The site on this lupeol synthase-like protein from Pentapetalae posed a problem of mixed chemistry: a binder had to cover a broad, largely hydrophobic helical surface while accommodating the lysines and histidine beside it. The starting point was a 68-residue minibinder of two helices. Every structure and binding outcome described here was computed, and none was measured.

Target sequence: MSSKNMTLVLFQKLYPEHKKRKIENFISKAAQFLEEIQHPEGSWYGNWGICFIYGTWFGLQGLKAAGKTYNNCLAIRKGVDFLLKTQREDGGWGESYLSCPKKVYIPMEGNQSNLVHTAMALMGLIVGDQEHLSTVGSS

Starting binder: MSEEVVDEIRRRIRRMAKHSVDFFVDILRDDEDFDDDELDDIHDRLFEELEGETFETLDTVVELLEES

Predicted complex (target, then binder):
């Protein structure tokens, strides 16, 4: 759903008059759906068994592709807050493999972070709000 | 960040881009608005742009992590 909005926006740039109404409607409906299925803590569940950090990056991408911004979309703000709230003490992210089967965000045990999870969370923060990336980043 | 970690993220990005673009091109094919050569061109252009935009975000992340 989320990456399809980004593909559709790119297609509209190449062929702005082809199926314009159908594509705009799809993007709008997909954005509405993303807002409806967002978890109360601001995350999204991944459709392919991929966890909440990855699913939240997807959700933020789909909303951004629909023209939503941090300033005008509560769901984007909540998604950014979820990512910031789950940051580990070392500044990284680490999500347990148990999150997907249990369908709830579970951090990795101990103080562990994972570089793949950390990169995905940072990509989500960039998509959701570039300004918050500066706050979370290594400086 | 190690090249191995960056490559894993790139593979995830490429897989997602492929699935999204393939899905959309199949819709265009079913509507019969474009011939096969046009669909191939649309596929390649959409995939290149989607992959490129996502890789720019990844490049920003790599830069931020290396600055710490």
């Amino acid at each position: 759903m989320s990456s399809k909005n980004m593909t559709l926006v790119l297609f509209q740039k190449l062929y702005p008059e082809h199926k314009k109404r159908k594509i705009e409607n799809f993007i709008s409906k997909a954005a509405q759906f993303l807002e409806e299925i967002q978890h109360p803590e601001g995350s999204w569940y991944g459709n392919w068994g991929i966890c909440f950090i990855y699913g939240t990056w997807f959700g933020l991408q789909g909303l951004k592709a629909a023209g939503k911004t941090y300033n005008n979309c509560l769901a984007i703000r909540k998604g950014v807050d979820f990512l910031l709230k789950t940051q580990r003490e070392d500044g990284g992210w680490g999500e347990s493999y148990l999150s997907c089967p249990k369908k709830v965000y579970i951090p990795m045990e101990g103080n562990q972070s994972n570089l793949v999870h950390t990169a995905m969370a940072l990509m989500g923060l960039i998509v959701g709000d570039q300004e918050h990336l500066s706050t979370v980043g290594s400086s | 960040m190690s090249e191995e970690v960056v490559d894993e993220i790139r593979r995830r990005i490429r897989r997602m881009a492929k699935h999204s673009v393939d899905f959309f091109v199949d819709i265009l094919r079913d509507d019969e608005d474009f011939d096969d050569d046009e669909l191939d061109d649309i596929h390649d252009r959409l995939f290149e742009e989607l992959e490129g935009e996502t890789f720019e975000t990844l490049d920003t992340v790599v830069e931020l992590l290396e600055e710490s």

## Variant 1: both helices

If Glu8Ala, Met16Ile, Phe23Tyr and Leu64Thr were made together, binding would be expected to suffer. Binder residue 16 traded target Trp57 for Tyr54 while keeping Phe58. Residue 23 drew away from target Lys4, residue 64 left target Leu133, and residue 8 lost a marginal contact with target Val116. Thinner packing may have been responsible, but no mutation could be singled out. The starting binder remained the current lead.

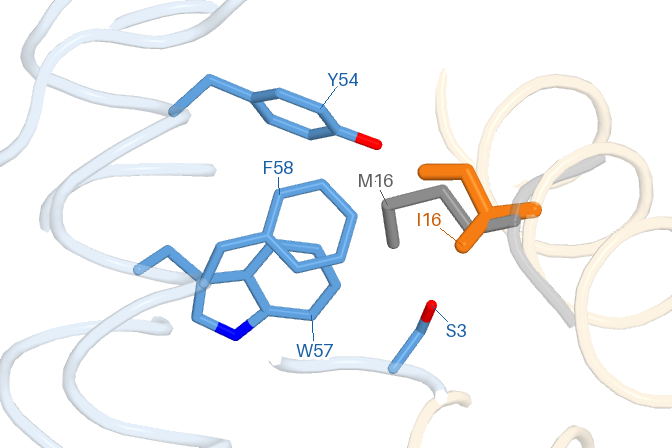
Met16Ile near target Tyr54, Trp57 and Phe58, with the old side chain gray, the new one orange and target residues blue. In every panel, a dashed line is a polar contact in that particular model; the text counts only contacts that most of the models share.

## Variant 2: position 50

For the Leu50Lys variant, predicted affinity fell. The leucine, in the second helix, had rested against target Met6 and Leu10. The variant could not be placed reliably, so the cost of burying a charge there was only a plausible explanation.

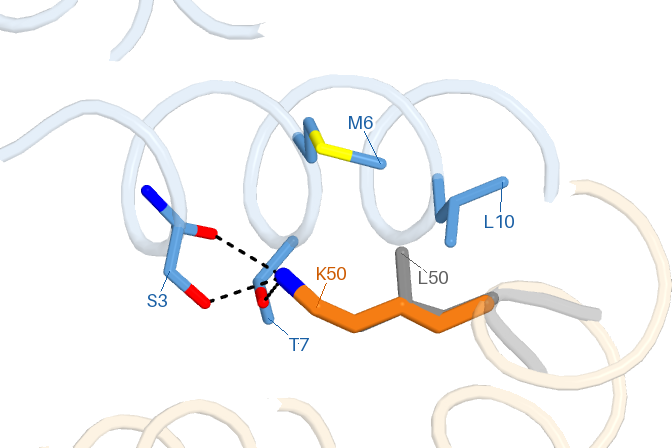
Leu50Lys beside target Met6 and Leu10.

## Variant 3: two valines

Val5Ala and Val61Ala together were predicted to improve binding, and both entered the current lead. In the first helix, Ala5 only grazed target Leu115 and Val116, where valine had packed. In the second, Ala61 kept target Leu122 but gave up Ala119 and Met123. Lost contacts did not explain the gain, though smaller side chains may have let the helices settle more comfortably.

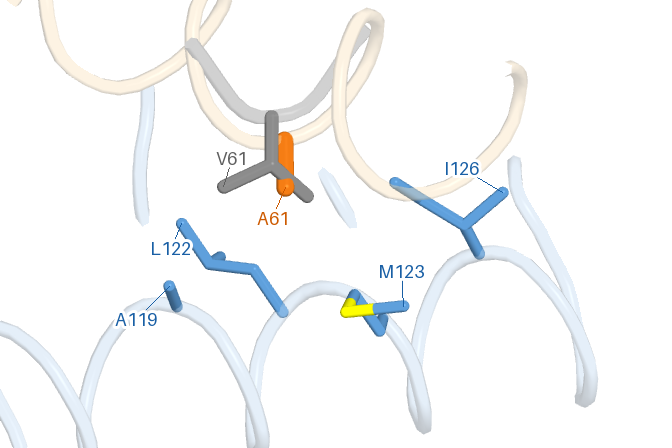
Val61Ala facing target Ala119, Leu122 and Met123.

## Variant 4: four nonpolar positions

With Ala5Val, Ile42Thr, Ala61Glu and Leu64Tyr, the modelled complex seemed far more loosely bound, and its geometry was uncertain. Binder Ile42 had covered target Phe11 and Tyr15, Ala61 had met target Leu122, and Leu64 had reached target Ile126 and Leu133. Added polarity at these hydrophobic contacts was a likely liability, although the four effects were inseparable.

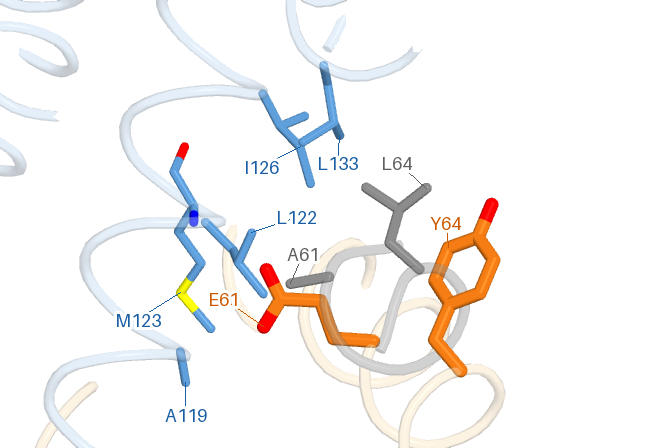
Ala61Glu and Leu64Tyr near target Leu122, Ile126 and Leu133.

## Variant 5: position 9

In the Ile9Met variant, predicted recognition of the target was improved over the current lead, and the mutation was kept. From the first helix, isoleucine had reached only target Val116; methionine added Trp57, Ala119 and Met120. Its longer, flexible chain apparently suited this nonpolar recess. Binder Ala5 and Arg12 also gained packing against target Leu115 and Met120, respectively, while binder Met1 and Asp31 lost some.

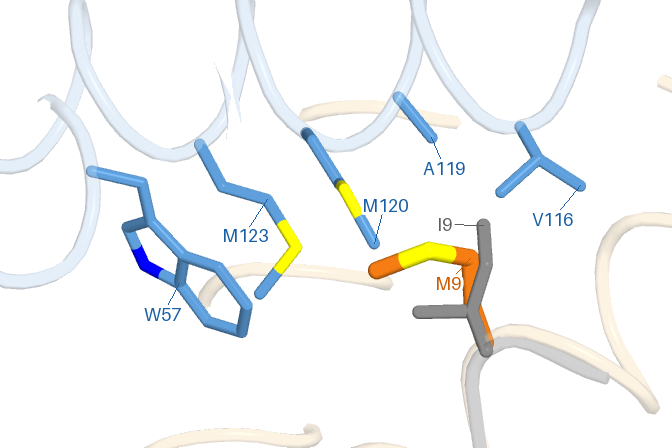
Ile9Met among target Trp57, Val116, Ala119 and Met120.

## Variant 6: position 21

If Val21Leu were made, predicted binding would be severely compromised. Both side chains merely brushed target Thr7, so the local contact offered no explanation. Elsewhere, binder Met9 left target Trp57, Met16 left target Ser3, and Asp33 lost its hydrogen bond to target His18. The extra bulk may have displaced the first helix.

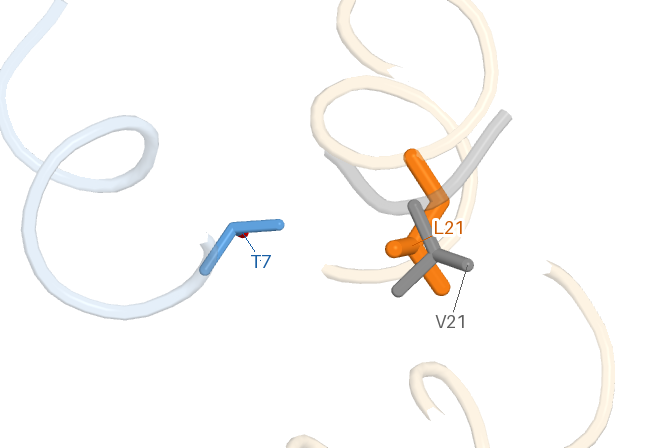
Val21Leu beside target Thr7.

## Variant 7: position 57

For the Thr57Tyr variant, computed affinity fell sharply. Tyrosine preserved threonine's contacts with target Met123 and Ile126 and added Val127, yet binder Met9 and Glu53 parted from target Trp57 and Met6, respectively. A large ring on the second helix may have propped the surfaces apart.

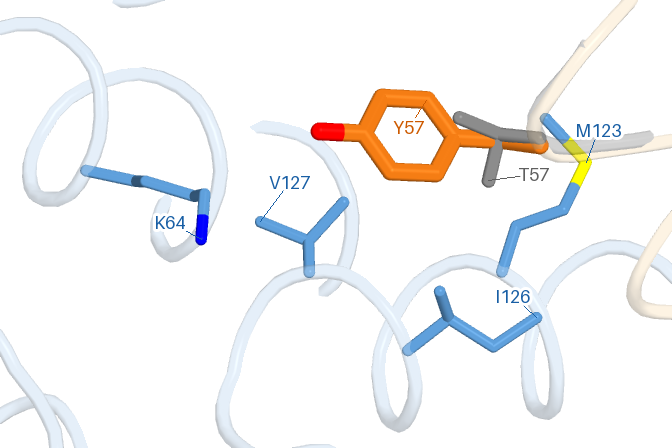
Thr57Tyr near target Met123, Ile126 and Val127.

## Variant 8: position 20

Ser20Asp was predicted to strengthen binding and was carried forward. This first-helix serine had hydrogen-bonded to target Thr7 and the backbone of Ser3. Aspartate instead lay against target Lys4 and formed a salt bridge, suggesting that a complementary charge was worth more here than the neutral hydrogen bonds.

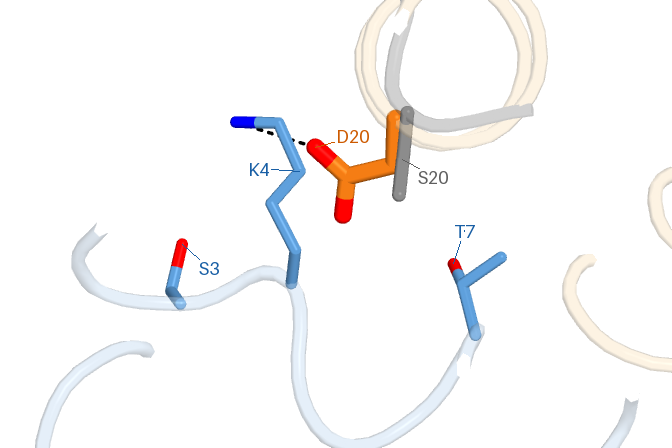
Ser20Asp with target Ser3, Lys4 and Thr7.

## Variant 9: the loop and second helix

With Phe34Tyr, Glu49Asn, Thr54Ile and Thr57Ser, the predicted complex seemed much more loosely bound. In the binder's loop, residue 34 abandoned target Phe11 and Tyr15, hydrogen-bonding to His18 and lying against Lys19. Binder Ser57 scarcely reached target Met123 and Ile126, whereas Asn49 retained target Leu10 and Ile54 added target Met6. The loss of nonpolar packing plausibly outweighed the new contacts.

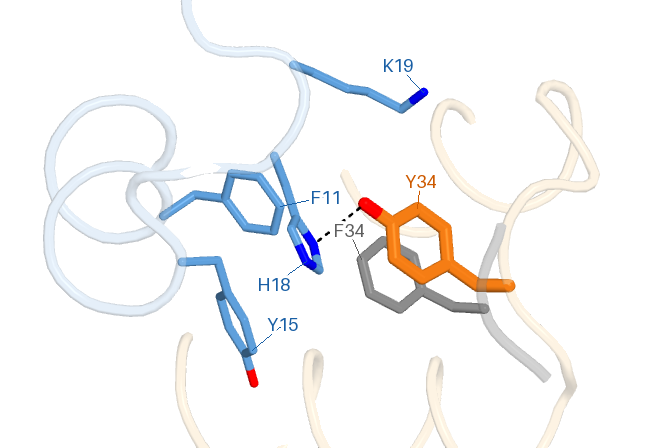
Phe34Tyr near target Phe11, Tyr15, His18 and Lys19.

## Variant 10: positions 9 and 23

In the variant combining Met9Ile and Phe23Met, modelled recognition was far poorer than in the current lead. Binder residue 9 kept target Val116 but lost Ala119 and Met120, while residue 23 retreated from target Lys4. This agreed with the earlier advantage of methionine at position 9, although Phe23Met could have contributed.

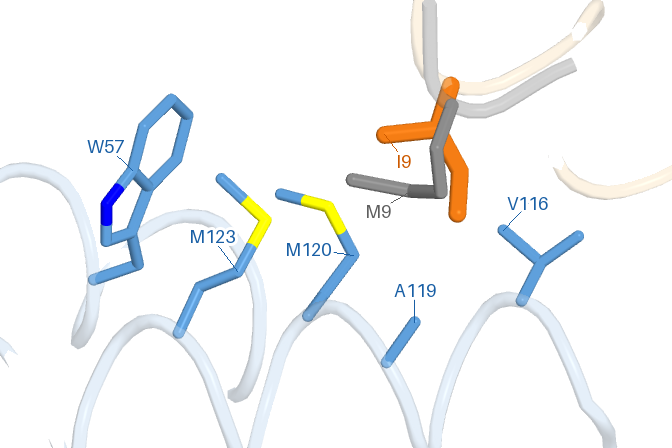
Met9Ile facing target Val116, Ala119 and Met120.

## Variant 11: position 8

If Glu8Leu were made, binding would be expected to weaken. The first-helix glutamate had lain against target Val116, which leucine hardly reached, and binder Arg12 lost target Met120. Glutamate may have helped to orient that arginine, one helical turn away.

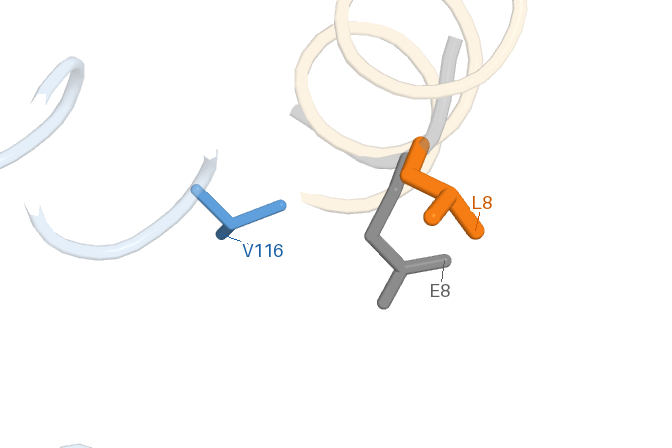
Glu8Leu beside target Val116.

## Variant 12: position 2

For the Ser2Thr variant, predicted affinity stayed about level, and serine was retained. At the binder's amino-terminal end, either residue only skimmed target Leu115, apparently leaving the added methyl group little to do.

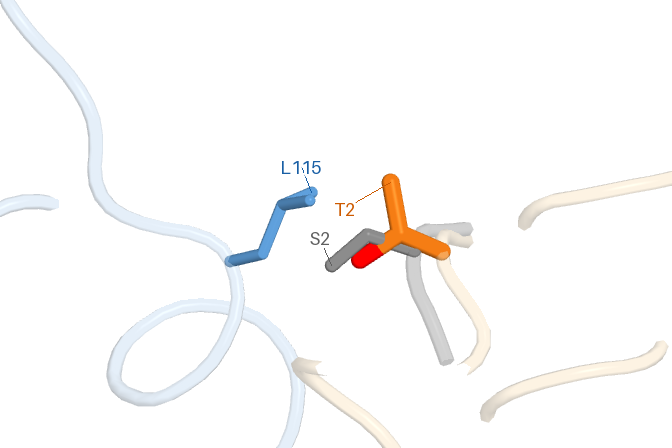
Ser2Thr beside target Leu115.

## Variant 13: polar and nonpolar positions

Asp31Glu, Glu49Gln, Thr60Ile and Leu65Ile together were predicted to improve binding, and all joined the current lead. At the end of the first helix, Glu31 kept the salt bridge to target Lys19 and added a hydrogen bond to His18. In the second helix, Ile65 added target Ala119 to existing contacts with Thr118 and Leu122, while Gln49 stayed on target Leu10 and Ile60 on target Ile126. Longer polar reach and better hydrophobic fit could both have helped, but neither was isolated.

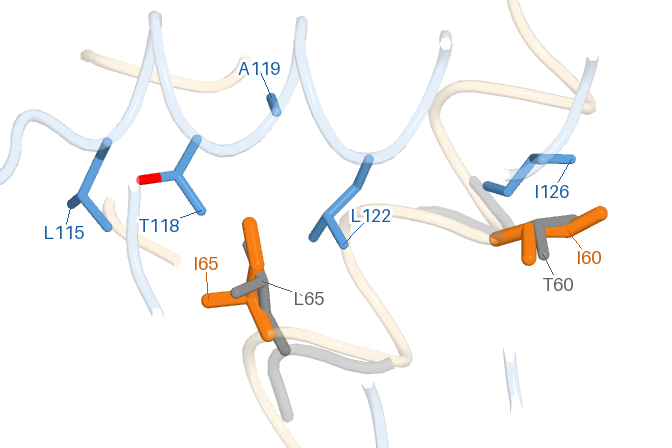
Leu65Ile and Thr60Ile along target Thr118, Ala119, Leu122 and Ile126.

## Variant 14: across the interface

With Glu8Ile, His19Glu, Phe34Lys and Leu58Ile, the computed complex seemed far more loosely bound, and no dependable arrangement emerged. Binder Glu8, His19 and Leu58 had contacted target Val116, Trp48 and Met123, respectively. Binder Phe34 had nestled among target Phe11, Tyr15 and His18, so exchanging its ring for a charge was one credible cause among several.

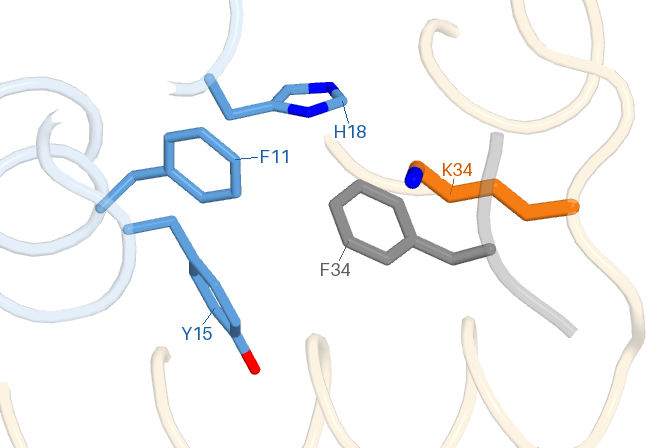
Phe34Lys near target Phe11, Tyr15 and His18.

## Variant 15: position 23

In the Phe23Asp variant, predicted recognition was about equal to that of the current lead, which kept phenylalanine. The first-helix ring had rested against target Lys4; aspartate maintained contact and added a salt bridge. Charge pairing may simply have compensated for the lost nonpolar surface.

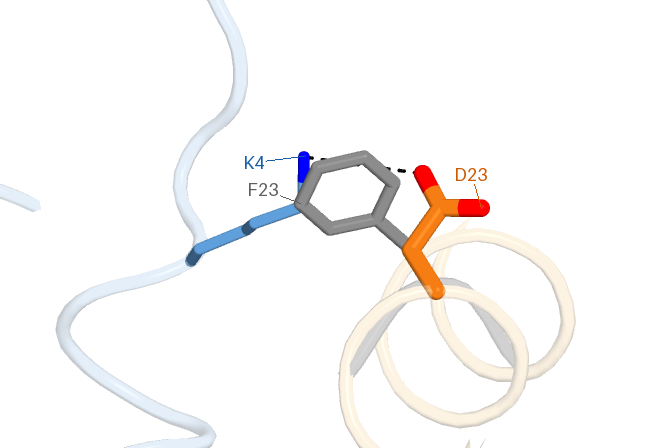
Phe23Asp beside target Lys4.

## Variant 16: position 9

If Met9Leu were made, modelled binding would be impaired. Leucine held target Val116 and Met120 but missed Ala119, and binder Ala5, Glu8 and Arg12 lost their packing, although Met16 gained target Trp57. A branched chain apparently fitted this recess less well than methionine.

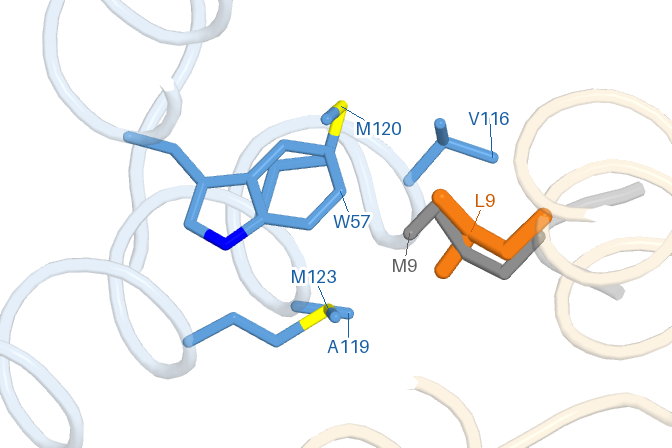
Met9Leu among target Val116, Ala119 and Met120.

## Variant 17: position 24

For the Phe24Leu variant, expected affinity stayed roughly level, and the mutation was not adopted. Both side chains reached from the first helix to target Thr7, Leu8 and Phe11, suggesting that hydrophobic bulk sufficed without aromaticity.

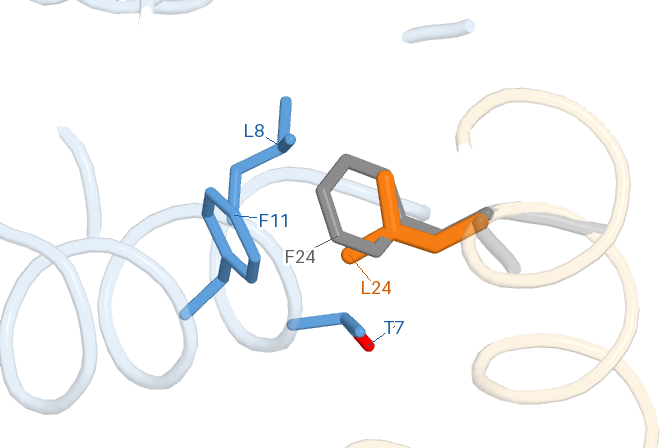
Phe24Leu against target Thr7, Leu8 and Phe11.

## The resulting binder

The best design was variant 13, predicted to bind far better than the starting binder. It carried Val5Ala, Ile9Met, Ser20Asp, Asp31Glu, Glu49Gln, Thr60Ile, Val61Ala and Leu65Ile.

Final binder: MSEEAVDEMRRRIRRMAKHDVDFFVDILRDEEDFDDDELDDIHDRLFEQLEGETFETLDIAVELIEES

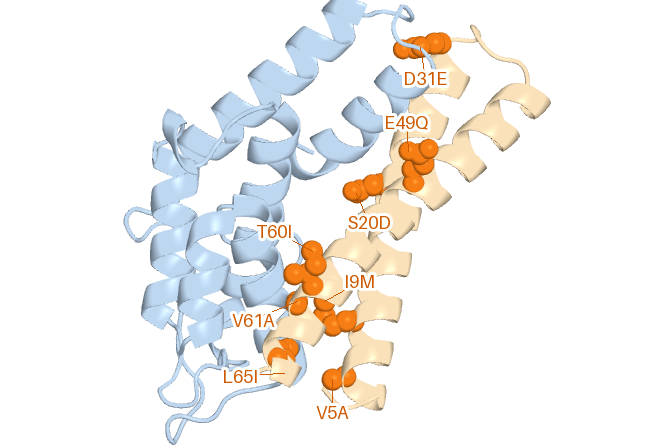
The whole final complex, with the target pale blue, the binder pale orange and side chains that differ from the start as orange spheres.

## What the target wanted

The predictions favored hydrophobic side chains of the appropriate shape. At binder position 9, facing target Val116, Ala119 and Met120, methionine outperformed isoleucine and leucine. Alanines were preferred as a pair at positions 5 and 61. Around target Phe11, binder Phe24, Phe34, Ile42 and Leu46 carried the interface, with leucine an acceptable alternative at 24. Binder Leu50 covered target Met6 and Leu10, and binder Ile60 and Ile65 lined the target helix bearing Leu122 and Ile126.

Near the target's lysines, the models favored acidic partners: Asp20, although its salt bridge to target Lys4 did not persist in the final structure, and Glu31 and Asp33 beside target Lys19. The support for Glu31, Ile60 and Ile65 came only from a combined variant.

The predictions disfavored lysine at binder position 50, greater bulk at 21 and 57, and leucine in place of Glu8. More tentatively, they argued against polar replacements at 34, 42, 61 and 64. An added contact did not by itself ensure better predicted binding, particularly when packing was lost elsewhere.